# Side-chain swaps in a nanobody against an AraC family regulator

The nanobody covers a surface where a helix lies alongside beta strands on its target, a bacterial AraC family transcriptional regulator. The patch mixes hydrophobic side chains, acidic groups and exposed backbone.

Target sequence: MSAELLIAERFALDDLSFVEMVVWQLEAPVAGCEHALKYRLAYVIEGRCVVRYDNEAGKGDHRHIGGREMQYTFRSLDALQIDFWSDVSEREARK

Starting nanobody: DVQLQASGGGSVQAGGSLRLSCVASQNIFDFIMNGWYRQVPGSQRERVALIPFLVKIYAGSVEGRFTISRDNAKNSIYLQMNNLKPEDSAVYYCRASRGSSYWGQGTQVTVSS

All structures and binding outcomes here are computational predictions, not measurements. Residues are numbered sequentially along each chain, not by an antibody scheme. Every swap is in the binder, and each candidate is built from and compared with the reference, the best design so far.

## P52A/I57M/S97A

How does the starting design respond to P52A/I57M/S97A?

The candidate ranks higher and becomes the reference. In CDR2, A52 keeps proline's contact with target W85, while M57 holds target W85 and S89 and trades E92 for V88. In CDR3, A97 only grazes target F11, where serine rested, and binder M33 loses target W85. No single swap can take the credit.

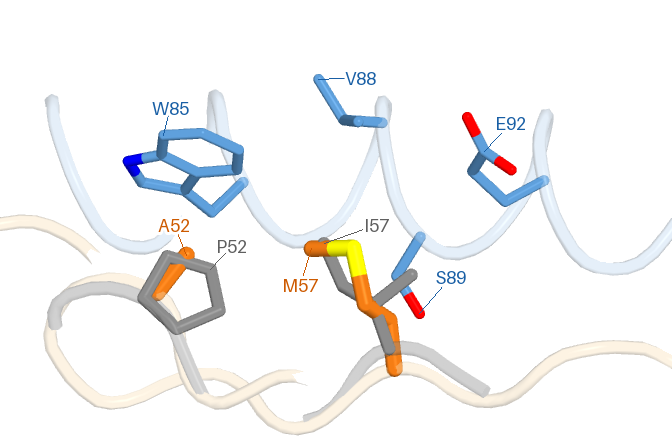
I57M and P52A near target W85, V88, S89 and E92, with old side chains gray, new ones orange and target residues blue. These views use one predicted model apiece and draw its polar contacts as dashes; only those that persist from model to model count as bonds in the text.

## I32L/L50K/F53M

What does I32L/L50K/F53M do across CDR1 and CDR2?

It ranks far lower, and the binder cannot be placed reliably. Previously, I32 met target E9 and F11, L50 brushed target L13, and F53 covered target D78, Q81 and I82. Losing the ring or putting a charge beside leucine may be costly.

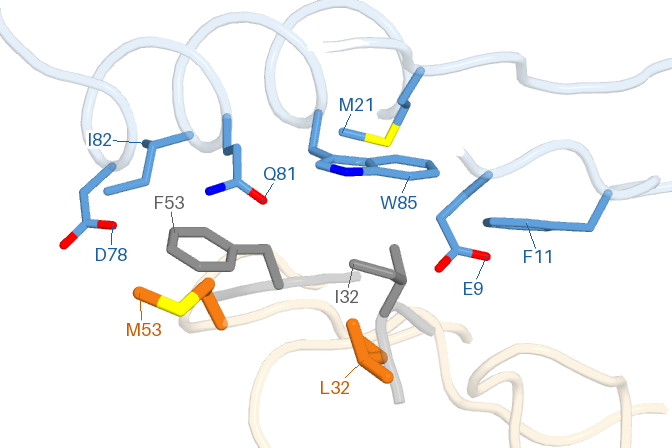
F53M and I32L overlaid on the reference pose, near target E9, F11, D78, Q81 and I82.

## L54F/R95Q

Is L54F/R95Q helpful or harmful?

The pair is predicted to be very harmful. Q95 loses arginine's hydrogen bond to the backbone of target A12. F54 only skims target I82, where leucine fitted closely, and binder V55 loses I82 too, so both strand and helix contacts suffer.

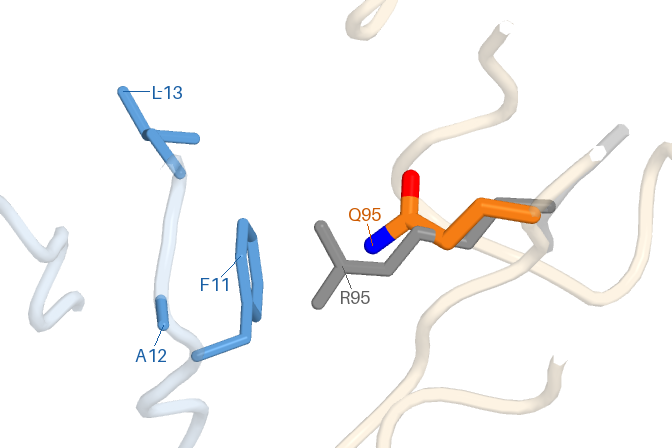
R95Q beside target F11, A12 and L13.

## L50F/F53Y/R95K

Where does L50F/F53Y/R95K rank?

It falls far below the reference. F50 settles against target L13, Y53 adds a hydrogen bond to target D78, and K95 keeps the bond to target A12. Binder K56 loses its backbone bond to target S89, but the contacts hardly explain so large a drop.

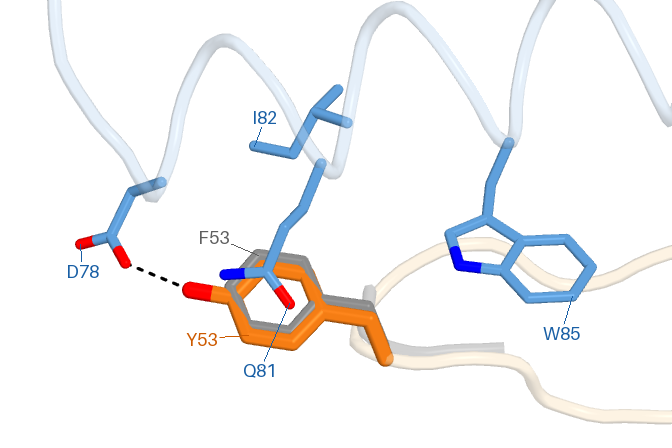
F53Y beside target D78, Q81, I82 and W85.

## L50F/K56R/R95K

What follows from L50F/K56R/R95K?

Binding is predicted to weaken greatly. F50 makes no lasting contact, R56 lacks the backbone bond to target S89, and K95 still bonds to target A12. This candidate shares L50F and R95K with the previous one, casting suspicion on both without separating them.

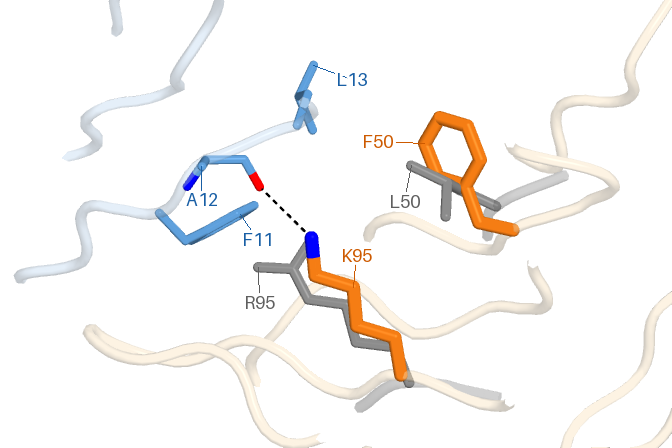
R95K and L50F near target F11, A12 and L13.

## I32M/L54V/K56I

How does I32M/L54V/K56I compare?

It comes out ahead in the prediction, and all three swaps carry forward. M32 keeps isoleucine's contacts with target E9 and F11 and extends to I7, M21 and W85. V54 stays on target I82, while I56 gives up the backbone bond to target S89. A flexible methionine bridging strands and helix plausibly helps, though its effect is not isolated.

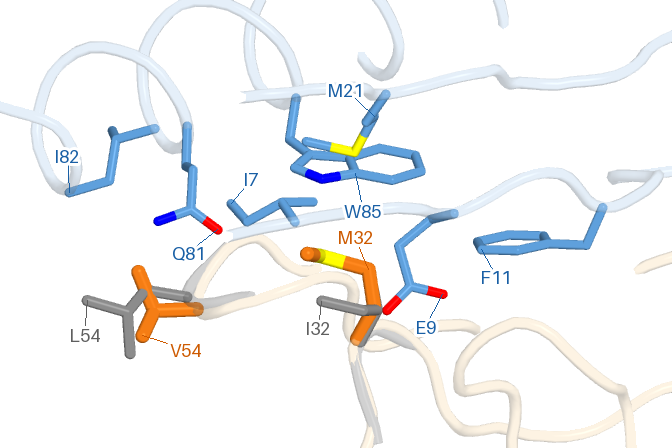
I32M and L54V among target I7, E9, F11, M21, I82 and W85.

## L50F/F53Y

What happens with L50F/F53Y on this reference?

The candidate ranks far lower. F50 lies closer against target L13 than leucine does, and Y53 hydrogen-bonds to target D78 while resting on Q81 and I82. The contacts offer no clear cause, but this loss occurs without R95K.

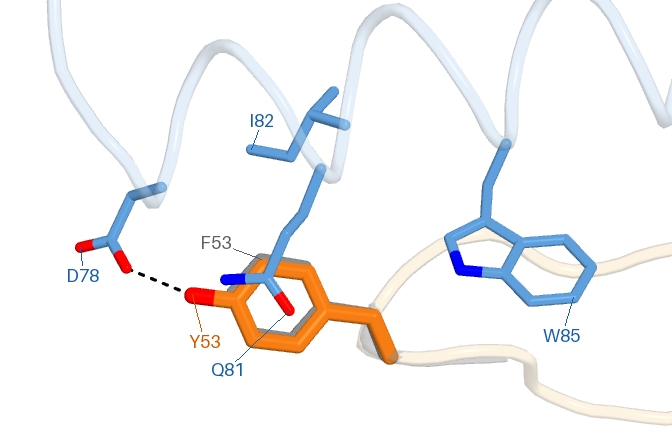
F53Y near target D78, Q81, I82 and W85.

## A52D/F53Y

Does A52D/F53Y strengthen or weaken predicted binding?

It is predicted to weaken binding sharply, and no dependable arrangement emerges. In the reference, A52 sits against target W85 and F53 against the same helix. Burying aspartate's charge beside tryptophan is a likely penalty, although tyrosine may contribute.

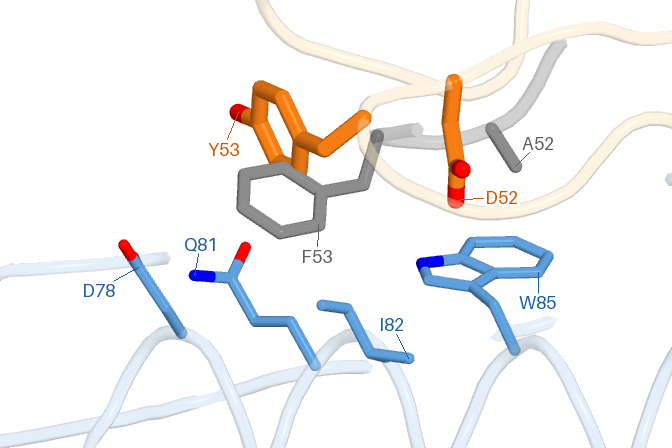
F53Y and A52D laid onto the reference pose, by target D78, Q81, I82 and W85.

## R95K/R98Y

How does CDR3 take R95K/R98Y?

The pair comes out behind in the prediction. K95 preserves the bond to target A12's backbone, and Y98 brushes target E9, as arginine does, plus F11. Binder M32 loses target E9. Keeping the charge and hydrogen bond at position 95 does not guarantee an equal result.

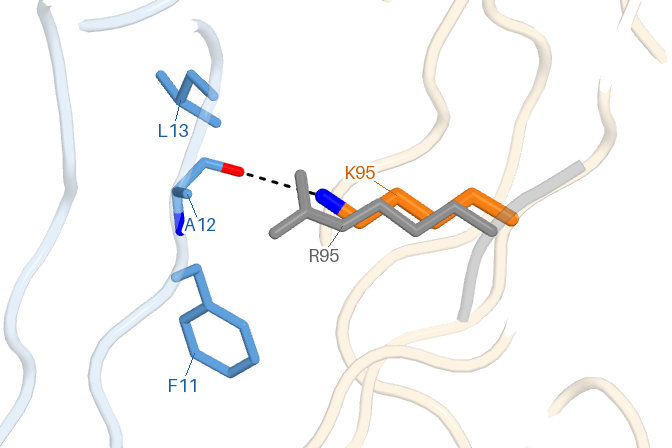
R95K alongside target F11, A12 and L13.

## R95E/R98S

What about R95E/R98S at the same positions?

These swaps are predicted to be harmful. S98 gains a hydrogen bond to target E9, but E95 releases target A12, binder Y37 loses its bond to target L13's backbone, and binder M32 leaves E9. The two backbone bonds may be worth more than the new one.

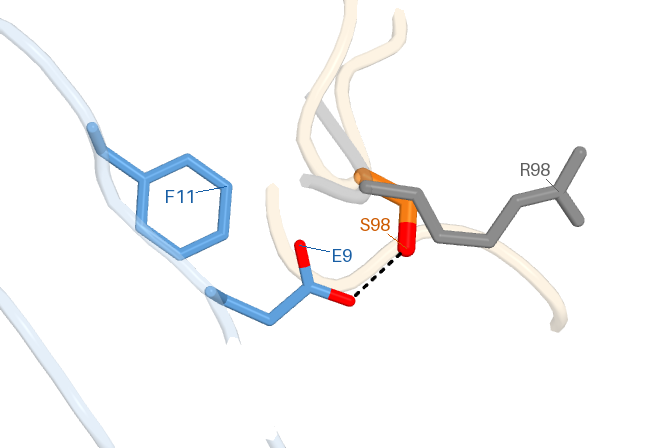
R98S beside target E9 and F11.

## A52G/F53W/G99A

What is the effect of resizing side chains with A52G/F53W/G99A?

The candidate lands far behind in the prediction, with its placement uncertain. Glycine removes the methyl group facing target W85, tryptophan enlarges the ring by the helix, and alanine replaces a glycine whose backbone bonds to target E9. Any of these could disturb the fit.

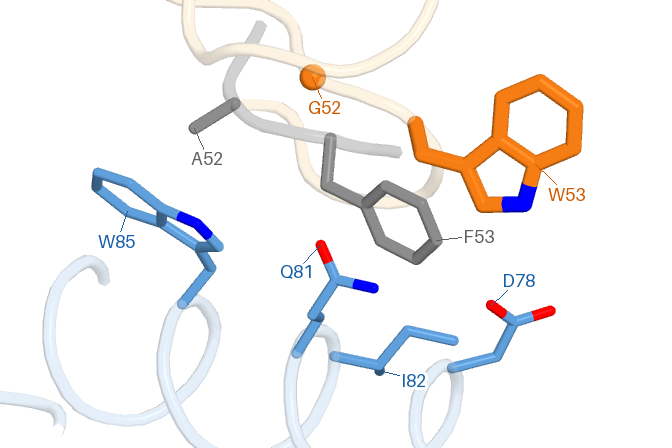
F53W and A52G superimposed on the reference pose, near target D78, Q81, I82 and W85.

## M32H/F53Y/M57Q

How do the more polar side chains of M32H/F53Y/M57Q fare?

They rank far lower and yield no trustworthy complex. In the reference, both methionines touch target W85, and M32 also reaches target F11 and M21. Polar replacements may shed water there without finding hydrogen-bond partners.

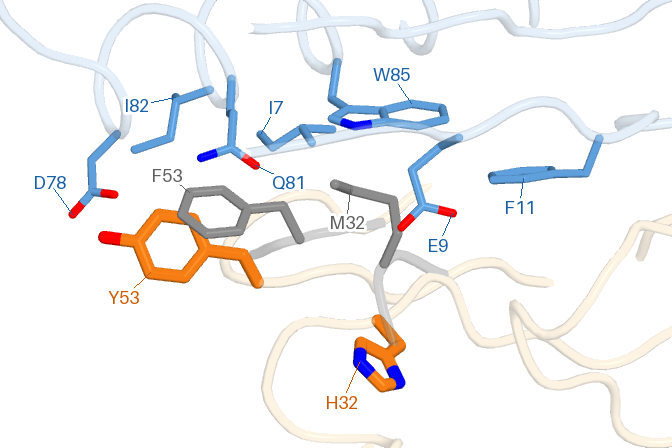
M32H and F53Y overlaid on the reference pose, near target E9, F11, D78, I82 and W85.

## D30T/V54I/R98Y

Where does D30T/V54I/R98Y leave the design?

It ranks lower. Binder position 30 stays off the target, I54 retains valine's contact with target I82, and Y98 skims target E9 and F11. Binder M33 gains target L13 while binder M32 loses target E9. These small shifts reveal no obvious cause.

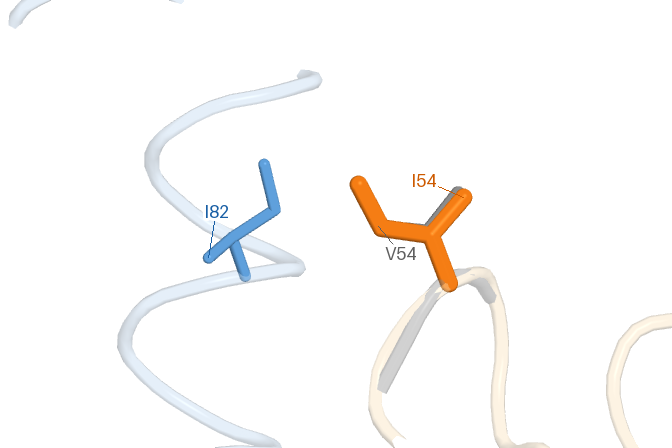
V54I next to target I82.

## M33L/S101D

What does M33L/S101D bring?

The pair is predicted to strengthen binding and joins the reference. In CDR1, L33 keeps methionine's contact with target F11 and adds W85. D101 drops serine's faint contact with F11, and binder M32 loses target E9. Leucine spanning the two aromatic rings is a plausible explanation, but the swaps are not tested apart.

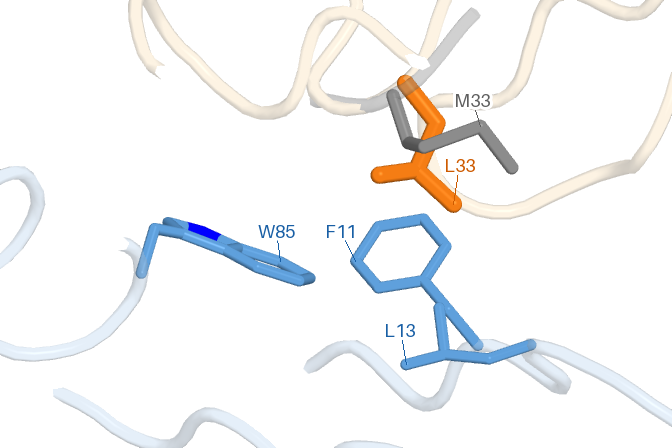
M33L among target F11, L13 and W85.

## N34L/R98Y/S100N

How does N34L/R98Y/S100N measure up?

It ranks about level, so the reference stays. Binder positions 34 and 100 have no persistent target contact before or after. Y98 grazes target E9, where arginine grazes E9 and F11, so little changes at the interface.

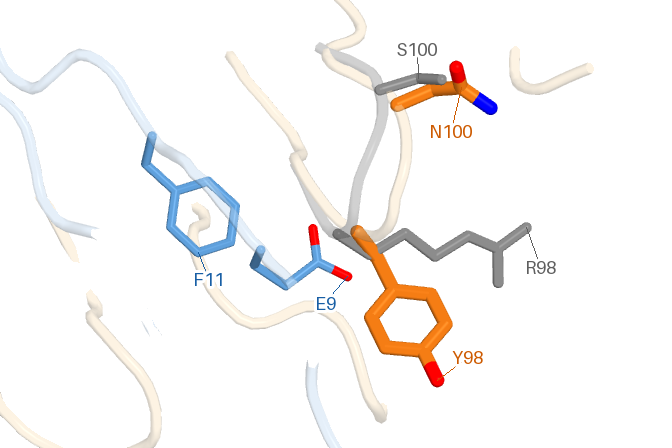
R98Y and S100N with target E9 and F11.

## L50Y/R98Y/G99D

What is predicted for L50Y/R98Y/G99D?

Binding is predicted to weaken greatly. Y50 trades a light touch on target L13 for a hydrogen bond to E92, and binder Q44 and R47 gain polar links to target D15 and D14. However, D99 loses the backbone bond to target E9, and binder M32 leaves target W85. Bulk at position 50 may shift the binder, and aspartate may repel E9.

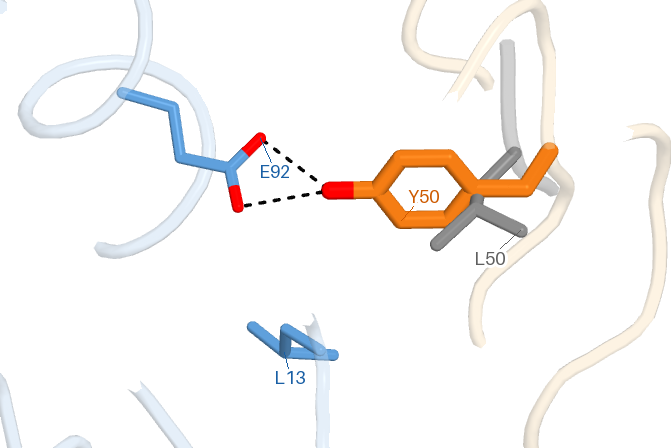
L50Y with target L13 and E92.

## M32Y/A52P/F53Y

Does M32Y/A52P/F53Y come out ahead or behind?

The prediction puts it behind. Y32 keeps methionine's partners and hydrogen-bonds to target Q81 and W85, while Y53 bonds to target D78. P52 still meets W85, but binder L33 no longer does. The added bonds may not repay the cost of burying polar groups.

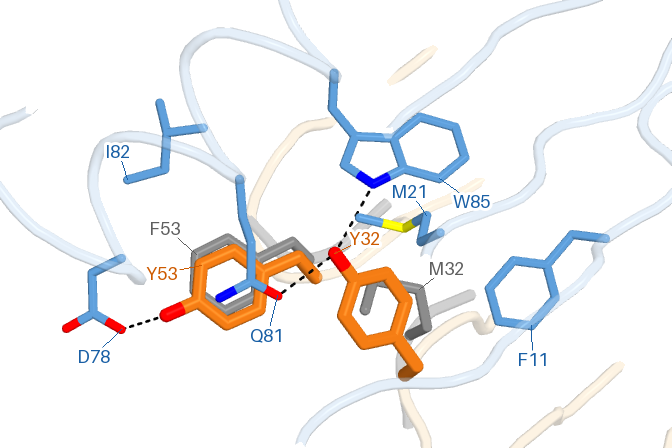
M32Y and F53Y among target F11, M21, D78, Q81 and W85.

## F53Y/R98G/G99A

What results from F53Y/R98G/G99A?

The swaps are predicted to be roughly harmless, and the reference is unchanged. Y53 adds a bond to target D78, G98 remains peripheral, and A99 loses the backbone bond to target E9. Binder M32 regains E9, while binder L33 trades target W85 for L13. Tyrosine can thus be tolerated at position 53, so earlier losses may owe more to its companion swaps.

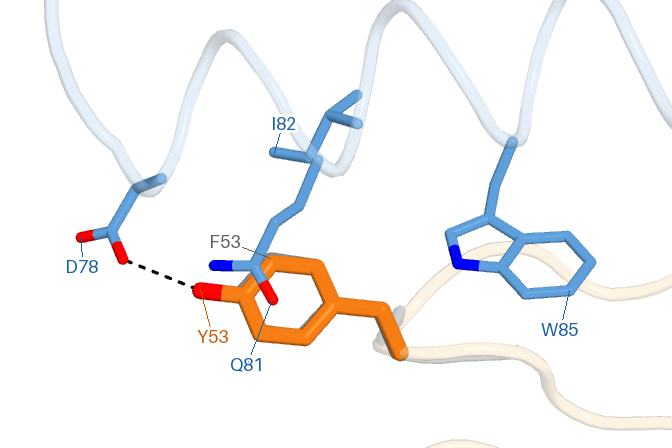
F53Y with target D78, Q81, I82 and W85.

## L33Y/L50F/F53I

How does rearranging the aromatic rings with L33Y/L50F/F53I turn out?

The candidate ranks lower. Y33 keeps target F11 and W85, reaches M21 and bonds to E9, while F50 meets target L13 and W85. Yet binder M32 loses target F11, M21 and W85, and I53 retains only target Q81. The new rings may crowd methionine out.

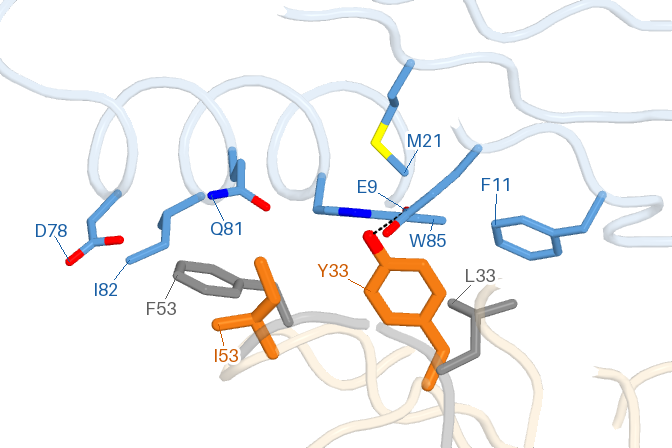
L33Y and F53I near target E9, F11, M21, Q81 and W85.

## The overall best design

The best design carries I32M/M33L/P52A/L54V/K56I/I57M/S97A/S101D. It ranks far above the start, and its interface is predicted with confidence.

Final nanobody: DVQLQASGGGSVQAGGSLRLSCVASQNIFDFMLNGWYRQVPGSQRERVALIAFVVIMYAGSVEGRFTISRDNAKNSIYLQMNNLKPEDSAVYYCRAARGSDYWGQGTQVTVSS

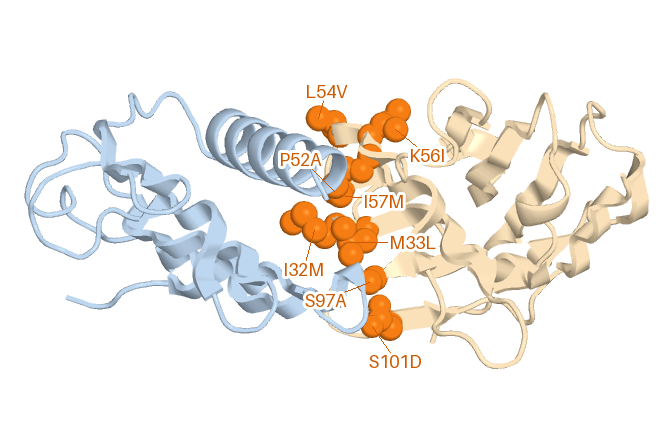
The final complex, with the target pale blue, the binder pale orange and side chains that differ from the start as orange spheres.

## What this target wants from a binder

The predictions favor nonpolar coverage of target F11, M21, I82 and W85. Binder M32 and L33 bridge F11 and W85 with aliphatic side chains, and A97 adds to the cover on F11. Along the helix, the favored binder has a small A52, an aromatic F53, compact V54 and V55, and a flexible M57. Because swaps come in groups, these individual preferences are inferences.

Polar contacts frame this core. Binder R95 and Y37 bond to the backbone of target A12 and L13, the backbone of binder G99 bonds to target E9, and binder R47 forms a salt bridge with target E92. Every candidate replacing R95 ranks lower, whereas binder positions 34, 98 and 100 appear more permissive.

The predictions disfavor combinations that put a ring or charge at binder position 50, aspartate at 52 or 99, or more polar side chains at 32, 33 and 57. Extra hydrogen bonds alone do not signal a better design, especially when they come at the expense of the nonpolar fit around target F11 and W85.